The binder covers a partly helical surface of UPF0297 protein Csac_1773, a bacterial protein. This surface runs from a loop near the start of the chain along the following helix and across to a later stretch rich in charged residues. The binder is a nanobody with three binding loops, CDR1 to CDR3, and both chains are numbered sequentially, without an antibody numbering scheme.

Target sequence: MNDKTQHFSFDDAMEKKVKEILSEVYSALKEKGYNPIAQLVGYLISGDPTYITNHKNARSIIRRIERDEILEEIVKFYIDHNIE

Starting nanobody: DVQLVESGGGSVQAGGSLRLSCAASGRTSLVKLMAWFRQAPGKEREFVVAIFRKSGYTSYADSVKGRFTISVDNAKDTVYLQMNSLKPEDTAVYYCAAYERDKRTGEVREYWGLGTQVTVSS

This is the structural model for those sequences.
Amino acid sequence: MNDKTQHFSFDDAMEKKVKEILSEVYSALKEKGYNPIAQLVGYLISGDPTYITNHKNARSIIRRIERDEILEEIVKFYIDHNIE
Amino acid sequence: DVQLVESGGGSVQAGGSLRLSCAASGRTSLVKLMAWFRQAPGKEREFVVAIFRKSGYTSYADSVKGRFTISVDNAKDTVYLQMNSLKPEDTAVYYCAAYERDKRTGEVREYWGLGTQVTVSS
Repeated sequence: MNDKTQHFSFDDAMEKKVKEILSEVYSALKEKGYNPIAQLVGYLISGDPTYITNHKNARSIIRRIERDEILEEIVKFYIDHNIE
Repeated sequence: DVQLVESGGGSVQAGGSLRLSCAASGRTSLVKLMAWFRQAPGKEREFVVAIFRKSGYTSYADSVKGRFTISVDNAKDTVYLQMNSLKPEDTAVYYCAAYERDKRTGEVREYWGLGTQVTVSS
């Protein structure tokens, strides 16, 4: 039924946002025949959104989130699952 | 610090609409996420909706999805909650919240308003 504030957290909201955005962008890159990892890394390093295809509005979608927000979630995921 | 002032509460009959506002002031530049919560008499405070200020990405509680819409005017540091098709179960004090994360420590700071009353009569 009704939930307390501890069912909402900033970290969970950010994780969900990043996951949804990356899922859409990954799918669009793959459908166009790109290597999605290479294109995403190129974007994250350079800040140049042209690494991301226009297909399915993926370029517009990835510009809705800051690159440091994406990086933080990726690094957090790697640490949580691979470093004790 | 950040101060939050809610407004727009009131009484309305079931099926009606209200629009709430939450004006943020102070050091608002680090606030990334703003949200609405509500608390009915005798119940725990519950999440209603959140919005990331820059991207516009939103997250709604299932109970309000399709009826409530959050928006932000970043020039005014103000978020709005448009509440349509109101039900008596929506009767509550509505609180605005703002969140910032200290990226160096990982700490999340929360700021809260004093709330605005919404009463929906049948």

All structures and outcomes here are computed, and none has been checked by experiment. Every change is made to the nanobody, and each design is compared with the baseline, the best design so far.

Problem. Which way does predicted binding move with phenylalanine 52 to leucine, arginine 101 to phenylalanine and valine 108 to isoleucine?

Solution. Sharply downward. In the baseline, CDR2's Phe52 rests on target Ala13, Met14 and Lys17. In CDR3, Arg101 and Val108 touch target Phe10, and Arg101 forms salt bridges to target Asp11 and Glu72. The variant has no reliable pose, and no single change can be blamed.

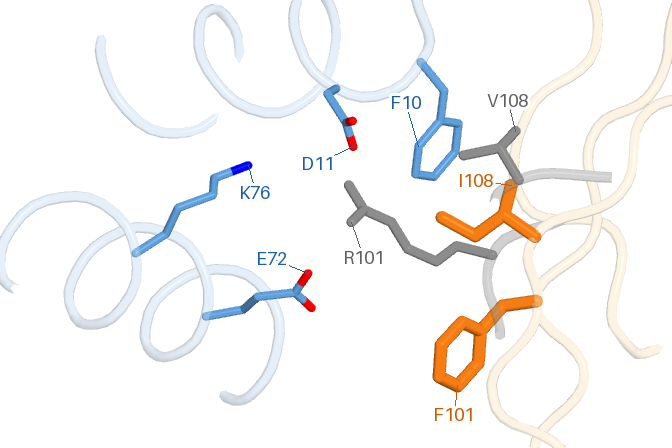
Arginine 101 to phenylalanine and valine 108 to isoleucine, laid onto the earlier pose near target Phe10, Asp11 and Glu72, with old side chains gray, new ones orange and target residues blue. Each close-up shows one of several predicted models, with close polar atoms joined by dashes; the description keeps to bonds found in a majority of the models.

Problem. Label glycine 56 to glutamate as a predicted gain, loss or neutral change.

Solution. Neutral. Neither residue at this CDR2 position makes lasting contact with the target, which probably explains the indifference. The baseline stands.

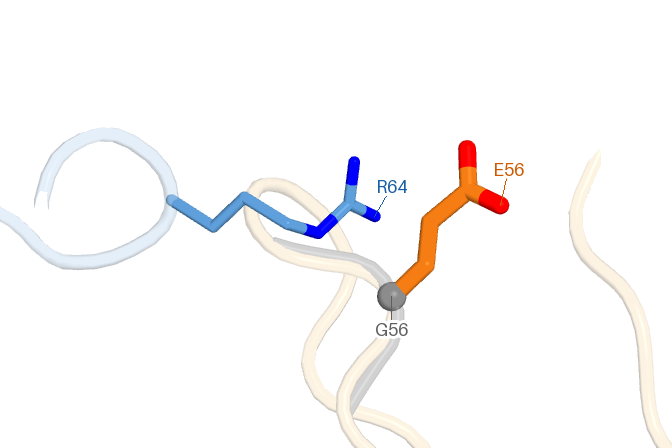
Glycine 56 to glutamate, with target Arg64.

Problem. How is tyrosine 99 to lysine expected to fare against the baseline?

Solution. Far worse. Tyr99 in CDR3 lies against target Phe8 and Phe10, whereas the lysine variant cannot be placed with confidence. A flexible, charged chain is probably a poor substitute for a ring between two aromatic neighbors.

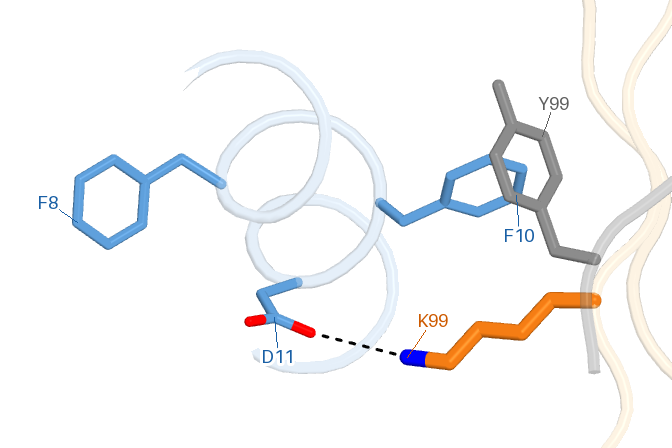
Tyrosine 99 to lysine, with target Phe8, Phe10 and Asp11.

Problem. In which direction does phenylalanine 52 to valine move modelled binding?

Solution. Downward, with no dependable pose. Valine is hydrophobic too, but probably too short to span target Ala13, Met14 and Lys17 as the ring does.

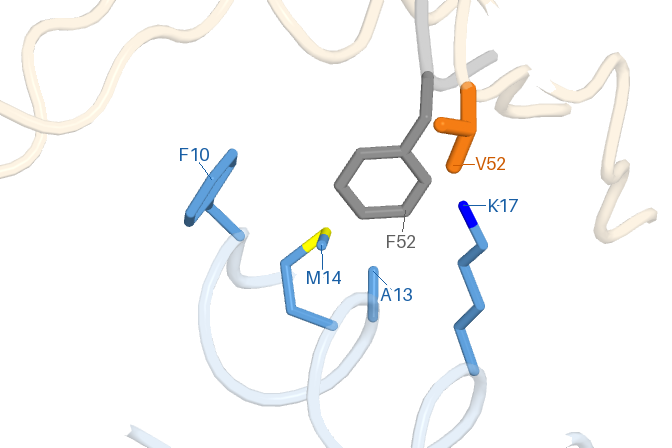
Phenylalanine 52 to valine, with target Phe10, Ala13, Met14 and Lys17.

Problem. Is the combination of leucine 33 to tyrosine, serine 55 to glutamate and tyrosine 99 to leucine a predicted gain, a loss or neutral?

Solution. A loss. Leu33 in CDR1 shares target Phe8 and Phe10 with Tyr99, while Ser55 in CDR2 hydrogen-bonds to target Lys17 and touches Arg64. Both patches are altered together, and the uncertain pose leaves the cause open.

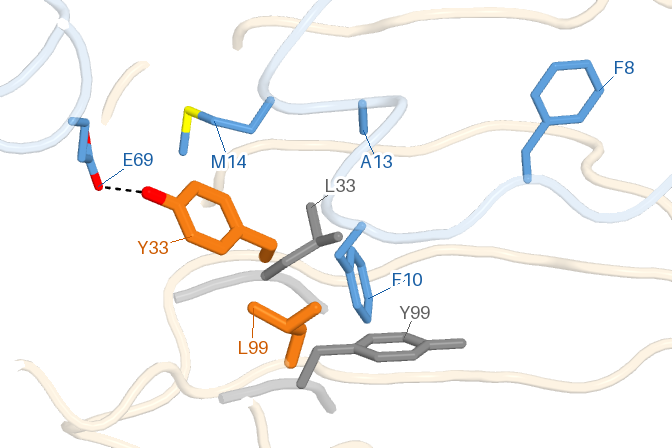
Leucine 33 to tyrosine and tyrosine 99 to leucine, with target Phe8 and Phe10.

Problem. Briefly, how do alanine 35 to leucine, serine 59 to threonine and valine 108 to threonine fare in the prediction?

Solution. Better. Leu35 in CDR1 reaches target Phe8, which alanine did not. In CDR2, Ser59 only grazed target Lys16, but Thr59 meets both Lys16 and Phe8. Thr108 has less contact with target Phe10 than valine had.

The pose shifts: Leu33 trades target Phe8 for Ala13, and Tyr99 gives up packing on Phe8 to bond with its backbone and touch Ser9. Fuller packing around Phe8 may explain the gain, though no change is isolated. All three enter the baseline.

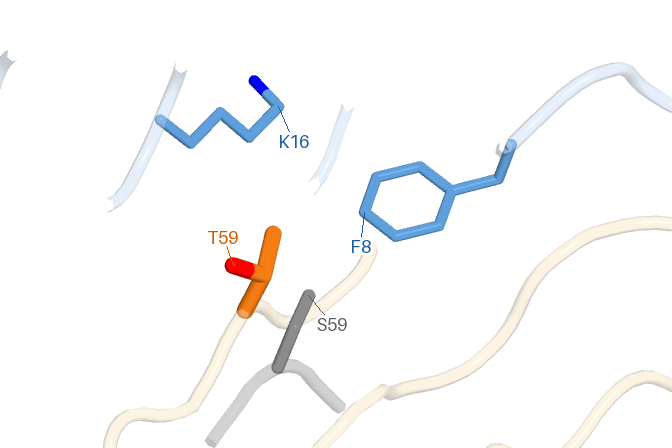
Serine 59 to threonine, with target Phe8 and Lys16.

Problem. Where does predicted binding go with leucine 35 to alanine, threonine 59 to serine and lysine 103 to arginine?

Solution. Downward. The two reversions give up their packing on target Phe8, although Ser59 hydrogen-bonds to target Lys16, and Tyr99 loses its backbone bond. In CDR3, Lys103 paired with target Glu66 and Asp68, while arginine keeps only Asp68. The result fits a benefit from Leu35 and Thr59, but the arginine may also contribute.

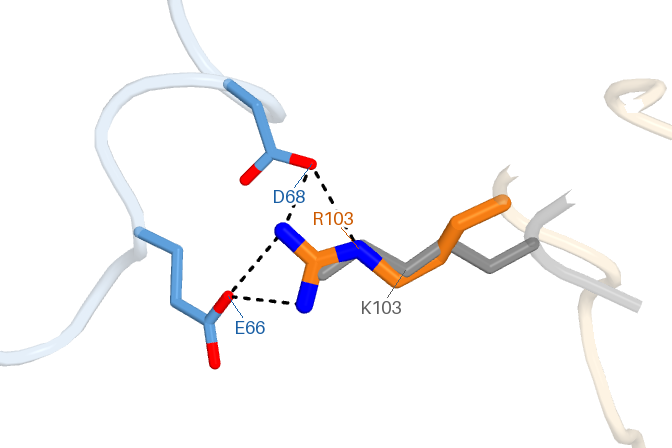
Lysine 103 to arginine, with target Glu66 and Asp68.

Problem. Classify tyrosine 57 to aspartate, threonine 59 to tyrosine and arginine 101 to alanine as a modelled gain, loss or neutral.

Solution. Neutral. Tyr57 in CDR2 lay against target Lys17, Ile21 and Arg64; aspartate instead forms a salt bridge to Arg64. In a shifted pose, Tyr59 covers target Lys16, Lys17 and Glu20 and bonds to the Lys17 backbone. Ala101 still touches target Phe10 but lacks the salt bridges. New contacts may offset lost ones, and the baseline stays.

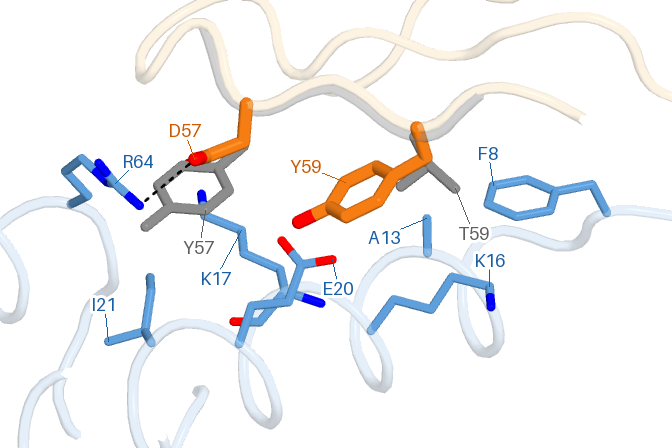
Threonine 59 to tyrosine and tyrosine 57 to aspartate, with target Lys16, Lys17, Glu20, Ile21 and Arg64.

Problem. How are tyrosine 57 to phenylalanine, threonine 59 to serine and arginine 104 to leucine expected to compare with the baseline?

Solution. About equally, so none is kept. Phe57 settles on target Lys16, Lys17 and Glu20, Ser59 only brushes target Phe8 and Lys16, and position 104 in CDR3 stays out of contact. Neither the hydroxyl at 57 nor the extra methyl at 59 appears essential here.

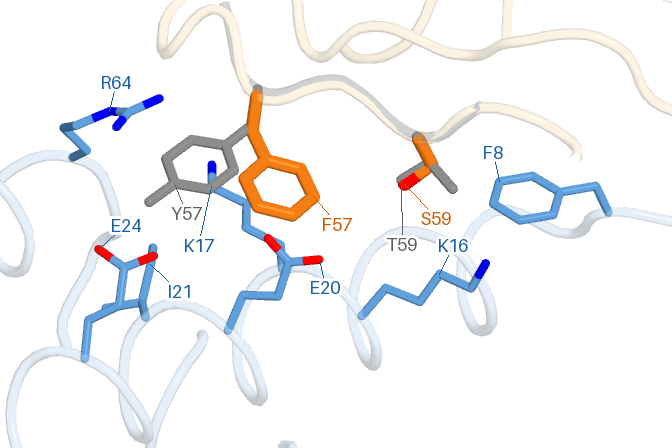
Tyrosine 57 to phenylalanine and threonine 59 to serine, with target Phe8, Lys16, Lys17 and Glu20.

Problem. Which way does computed binding move with tyrosine 99 to phenylalanine, arginine 101 to tyrosine and arginine 109 to lysine?

Solution. It stays roughly flat, and the baseline holds. Phe99 loses the bond to the target Phe8 backbone but still lies on Ser9 and Phe10, suggesting that the ring matters more than the hydroxyl. Tyr101 keeps target Phe10 and replaces the salt bridges with a hydrogen bond to Glu72. Position 109 in CDR3 makes no lasting contact.

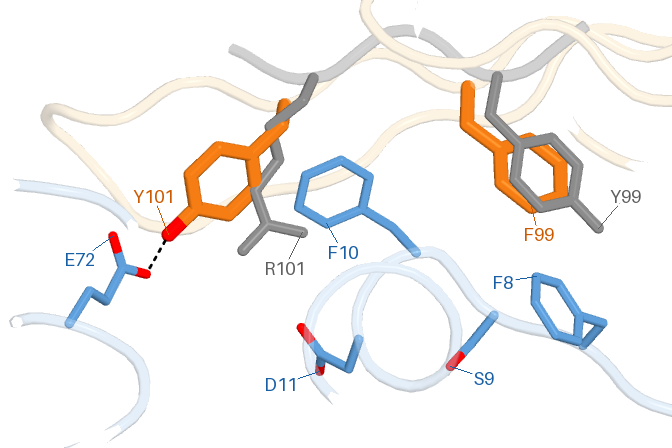
Tyrosine 99 to phenylalanine and arginine 101 to tyrosine, with target Phe8, Ser9, Phe10, Asp11 and Glu72.

Problem. Label tyrosine 99 to isoleucine as a predicted gain, loss or neutral change.

Solution. A loss. Isoleucine retains target Phe10 but loses both Ser9 and the bond to the Phe8 backbone. A short, branched chain apparently covers this loop less well than a flat ring.

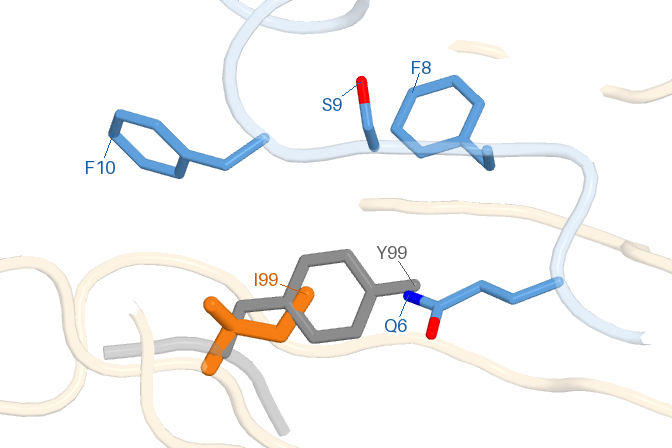
Tyrosine 99 to isoleucine, with target Phe8, Ser9 and Phe10.

Problem. How do tyrosine 57 to glutamine and tyrosine 99 to methionine fare in the model?

Solution. Worse. Gln57 keeps target Lys17 and hydrogen-bonds to Glu20, but lets go of Ile21 and Arg64. Met99 touches target Ser9 and Phe10 without the backbone bond. Phenylalanine had those same contacts at no evident cost, so ring shape may matter, though Gln57 could also be responsible.

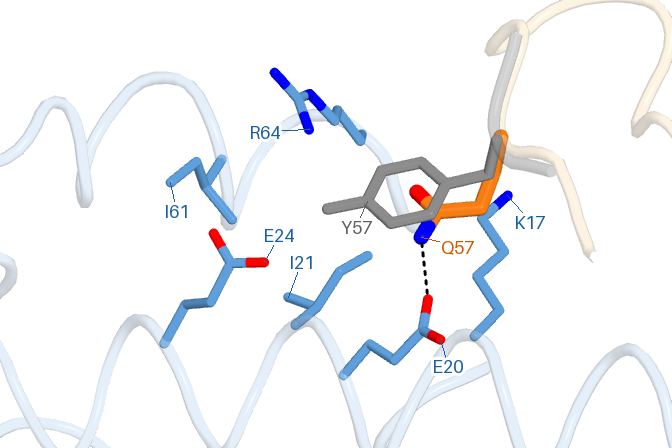
Tyrosine 57 to glutamine, with target Lys17, Glu20, Ile21 and Arg64.

Problem. Which direction does predicted binding take with leucine 33 to methionine and threonine 59 to lysine?

Solution. Steeply downward. Leu33 was against target Phe10 and Ala13, and Thr59 against target Phe8 and Lys16. The longer methionine may fit poorly, or the new lysine may repel target Lys16, but without a trustworthy pose both ideas are guesses.

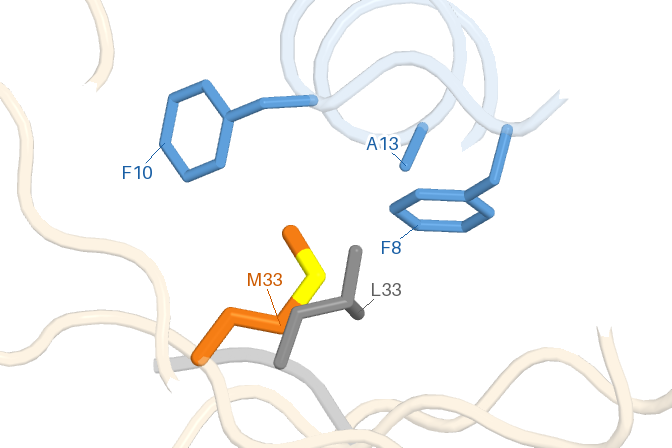
Leucine 33 to methionine, with target Phe8, Phe10 and Ala13.

Problem. Do serine 55 to tyrosine and glycine 56 to glutamate amount to a predicted gain, a loss or neither?

Solution. A gain. Ser55 hydrogen-bonded to target Lys17; tyrosine instead lies against target Arg64 and bonds to Glu66. Binder Lys54 now pairs with target Glu66, and binder Glu110 bonds to target His7, while Leu33 leaves target Ala13 and Thr59 leaves Phe8. Glu56 still makes no lasting contact and was neutral alone earlier, so the tyrosine is the likelier cause. Both join the baseline.

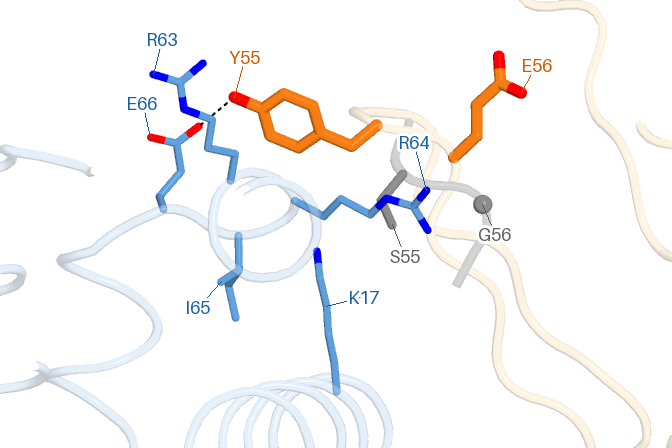
Serine 55 to tyrosine and glycine 56 to glutamate, with target Lys17, Arg64 and Glu66.

Problem. How are lysine 54 to arginine, tyrosine 55 to isoleucine and arginine 101 to tyrosine expected to fare?

Solution. Far worse. Arg54 loses the salt bridge to target Glu66, and Ile55 touches target Lys17 in place of Arg64 and Glu66. Tyr101 again trades its position's salt bridges for a hydrogen bond to target Glu72. Since that change was tolerated in an earlier combination, suspicion falls on CDR2's lost hold around Glu66.

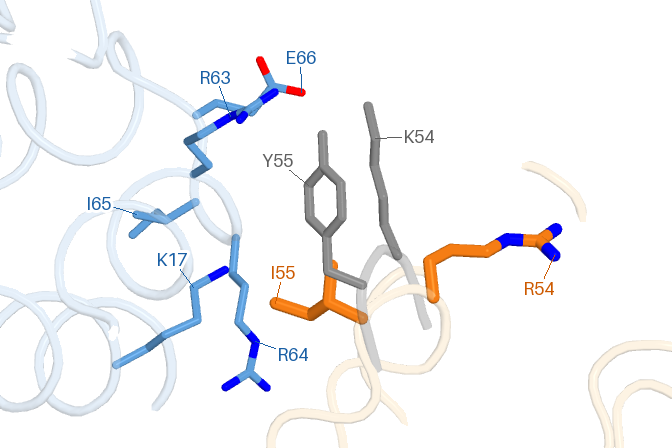
Tyrosine 55 to isoleucine and lysine 54 to arginine, with target Lys17, Arg64 and Glu66.

Problem. Where does modelled binding go with leucine 35 to methionine, phenylalanine 52 to isoleucine and tyrosine 99 to tryptophan?

Solution. Far downward, with no convincing pose. In the baseline, Leu35 skims target Phe8, Phe52 spans target Phe10, Ala13, Met14 and Lys17, and Tyr99 lines the target's early loop. Losing the ring at 52 fits the earlier setbacks there, and tryptophan may be too bulky at 99, but the effects cannot be separated.

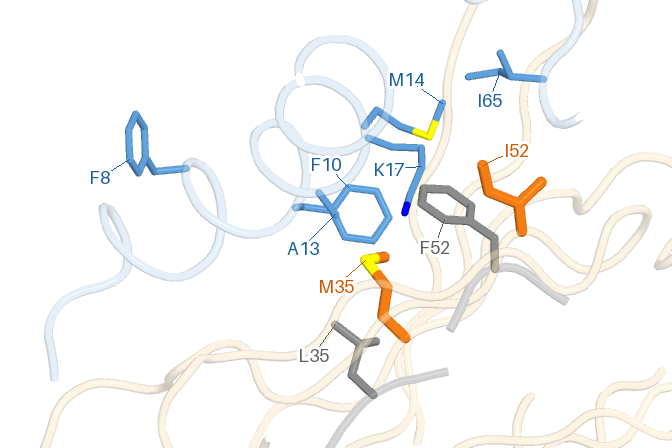
Phenylalanine 52 to isoleucine and leucine 35 to methionine, with target Phe8, Phe10, Ala13, Met14 and Lys17.

Problem. Label leucine 33 to tyrosine, on its own, as a predicted gain, loss or neutral change.

Solution. A large loss. Leucine sits against target Phe10, and the tyrosine variant finds no reliable pose. The space probably cannot hold a large ring with a polar tip.

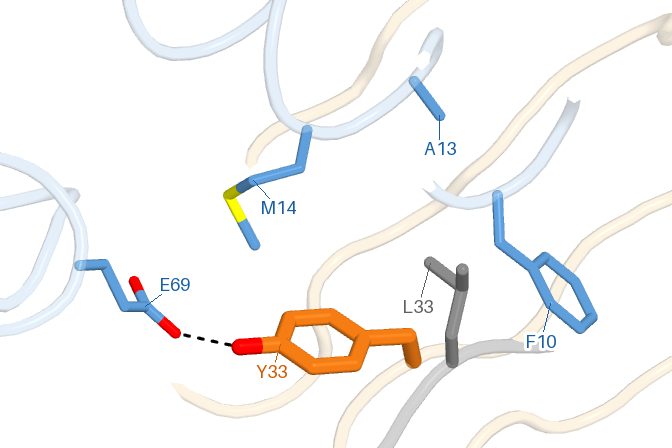
Leucine 33 to tyrosine, with target Phe10, Ala13, Met14 and Glu69.

Problem. How does leucine 33 to isoleucine fare against the baseline in the prediction?

Solution. Better, and it is kept. Both residues touch target Phe10, so that contact alone does not explain the gain. Elsewhere, Thr59 gains a hydrogen bond to target Glu20 and the backbone of binder Tyr60 gains one to target Lys16, while Phe52 leaves Phe10. The different branching may subtly reseat the nanobody.

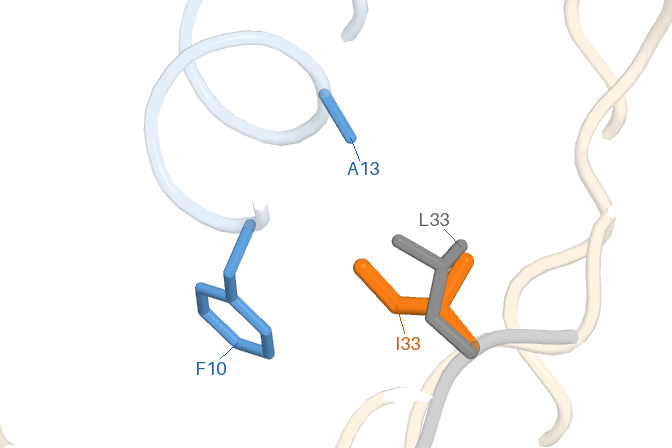
Leucine 33 to isoleucine, with target Phe10 and Ala13.

That design is the best overall, carrying Ile33, Leu35, Tyr55, Glu56, Thr59 and Thr108. It is predicted to bind far better than the start, with moderate confidence in the modelled interface.

Final nanobody: DVQLVESGGGSVQAGGSLRLSCAASGRTSLVKIMLWFRQAPGKEREFVVAIFRKYEYTTYADSVKGRFTISVDNAKDTVYLQMNSLKPEDTAVYYCAAYERDKRTGETREYWGLGTQVTVSS

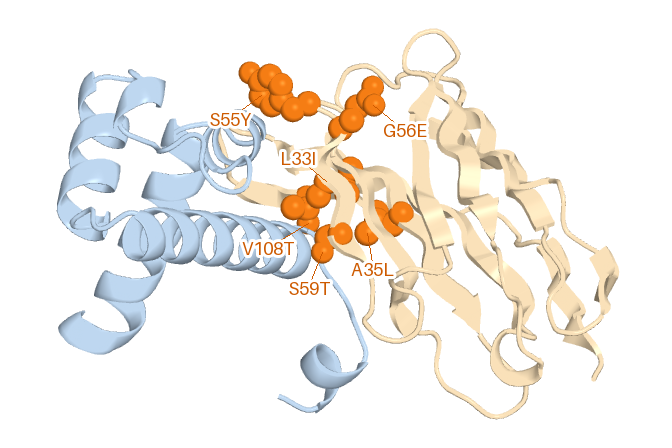
The final complex, with the target pale blue, the binder pale orange and side chains that differ from the start as orange spheres.

The predictions favor a closely fitted hydrophobic surround for target Phe8 and Phe10. Binder Leu35 and framework residues Phe37 and Phe47 meet Phe8, a compact branched chain at 33, preferably isoleucine, meets Phe10, and tyrosine or phenylalanine at 99 lies along that loop. On the target helix they favor phenylalanine at binder position 52, across Ala13, Met14 and Lys17. Around target Arg64 and Glu66 they favor binder Tyr55 with Lys54 beside it.

Binder positions 57, 59 and 101 accept several side chains in combination, and 56, 104 and 109 show no lasting target contact. The predictions argue against tyrosine at 33, smaller aliphatic residues at 52, and charged or aliphatic replacements at 99.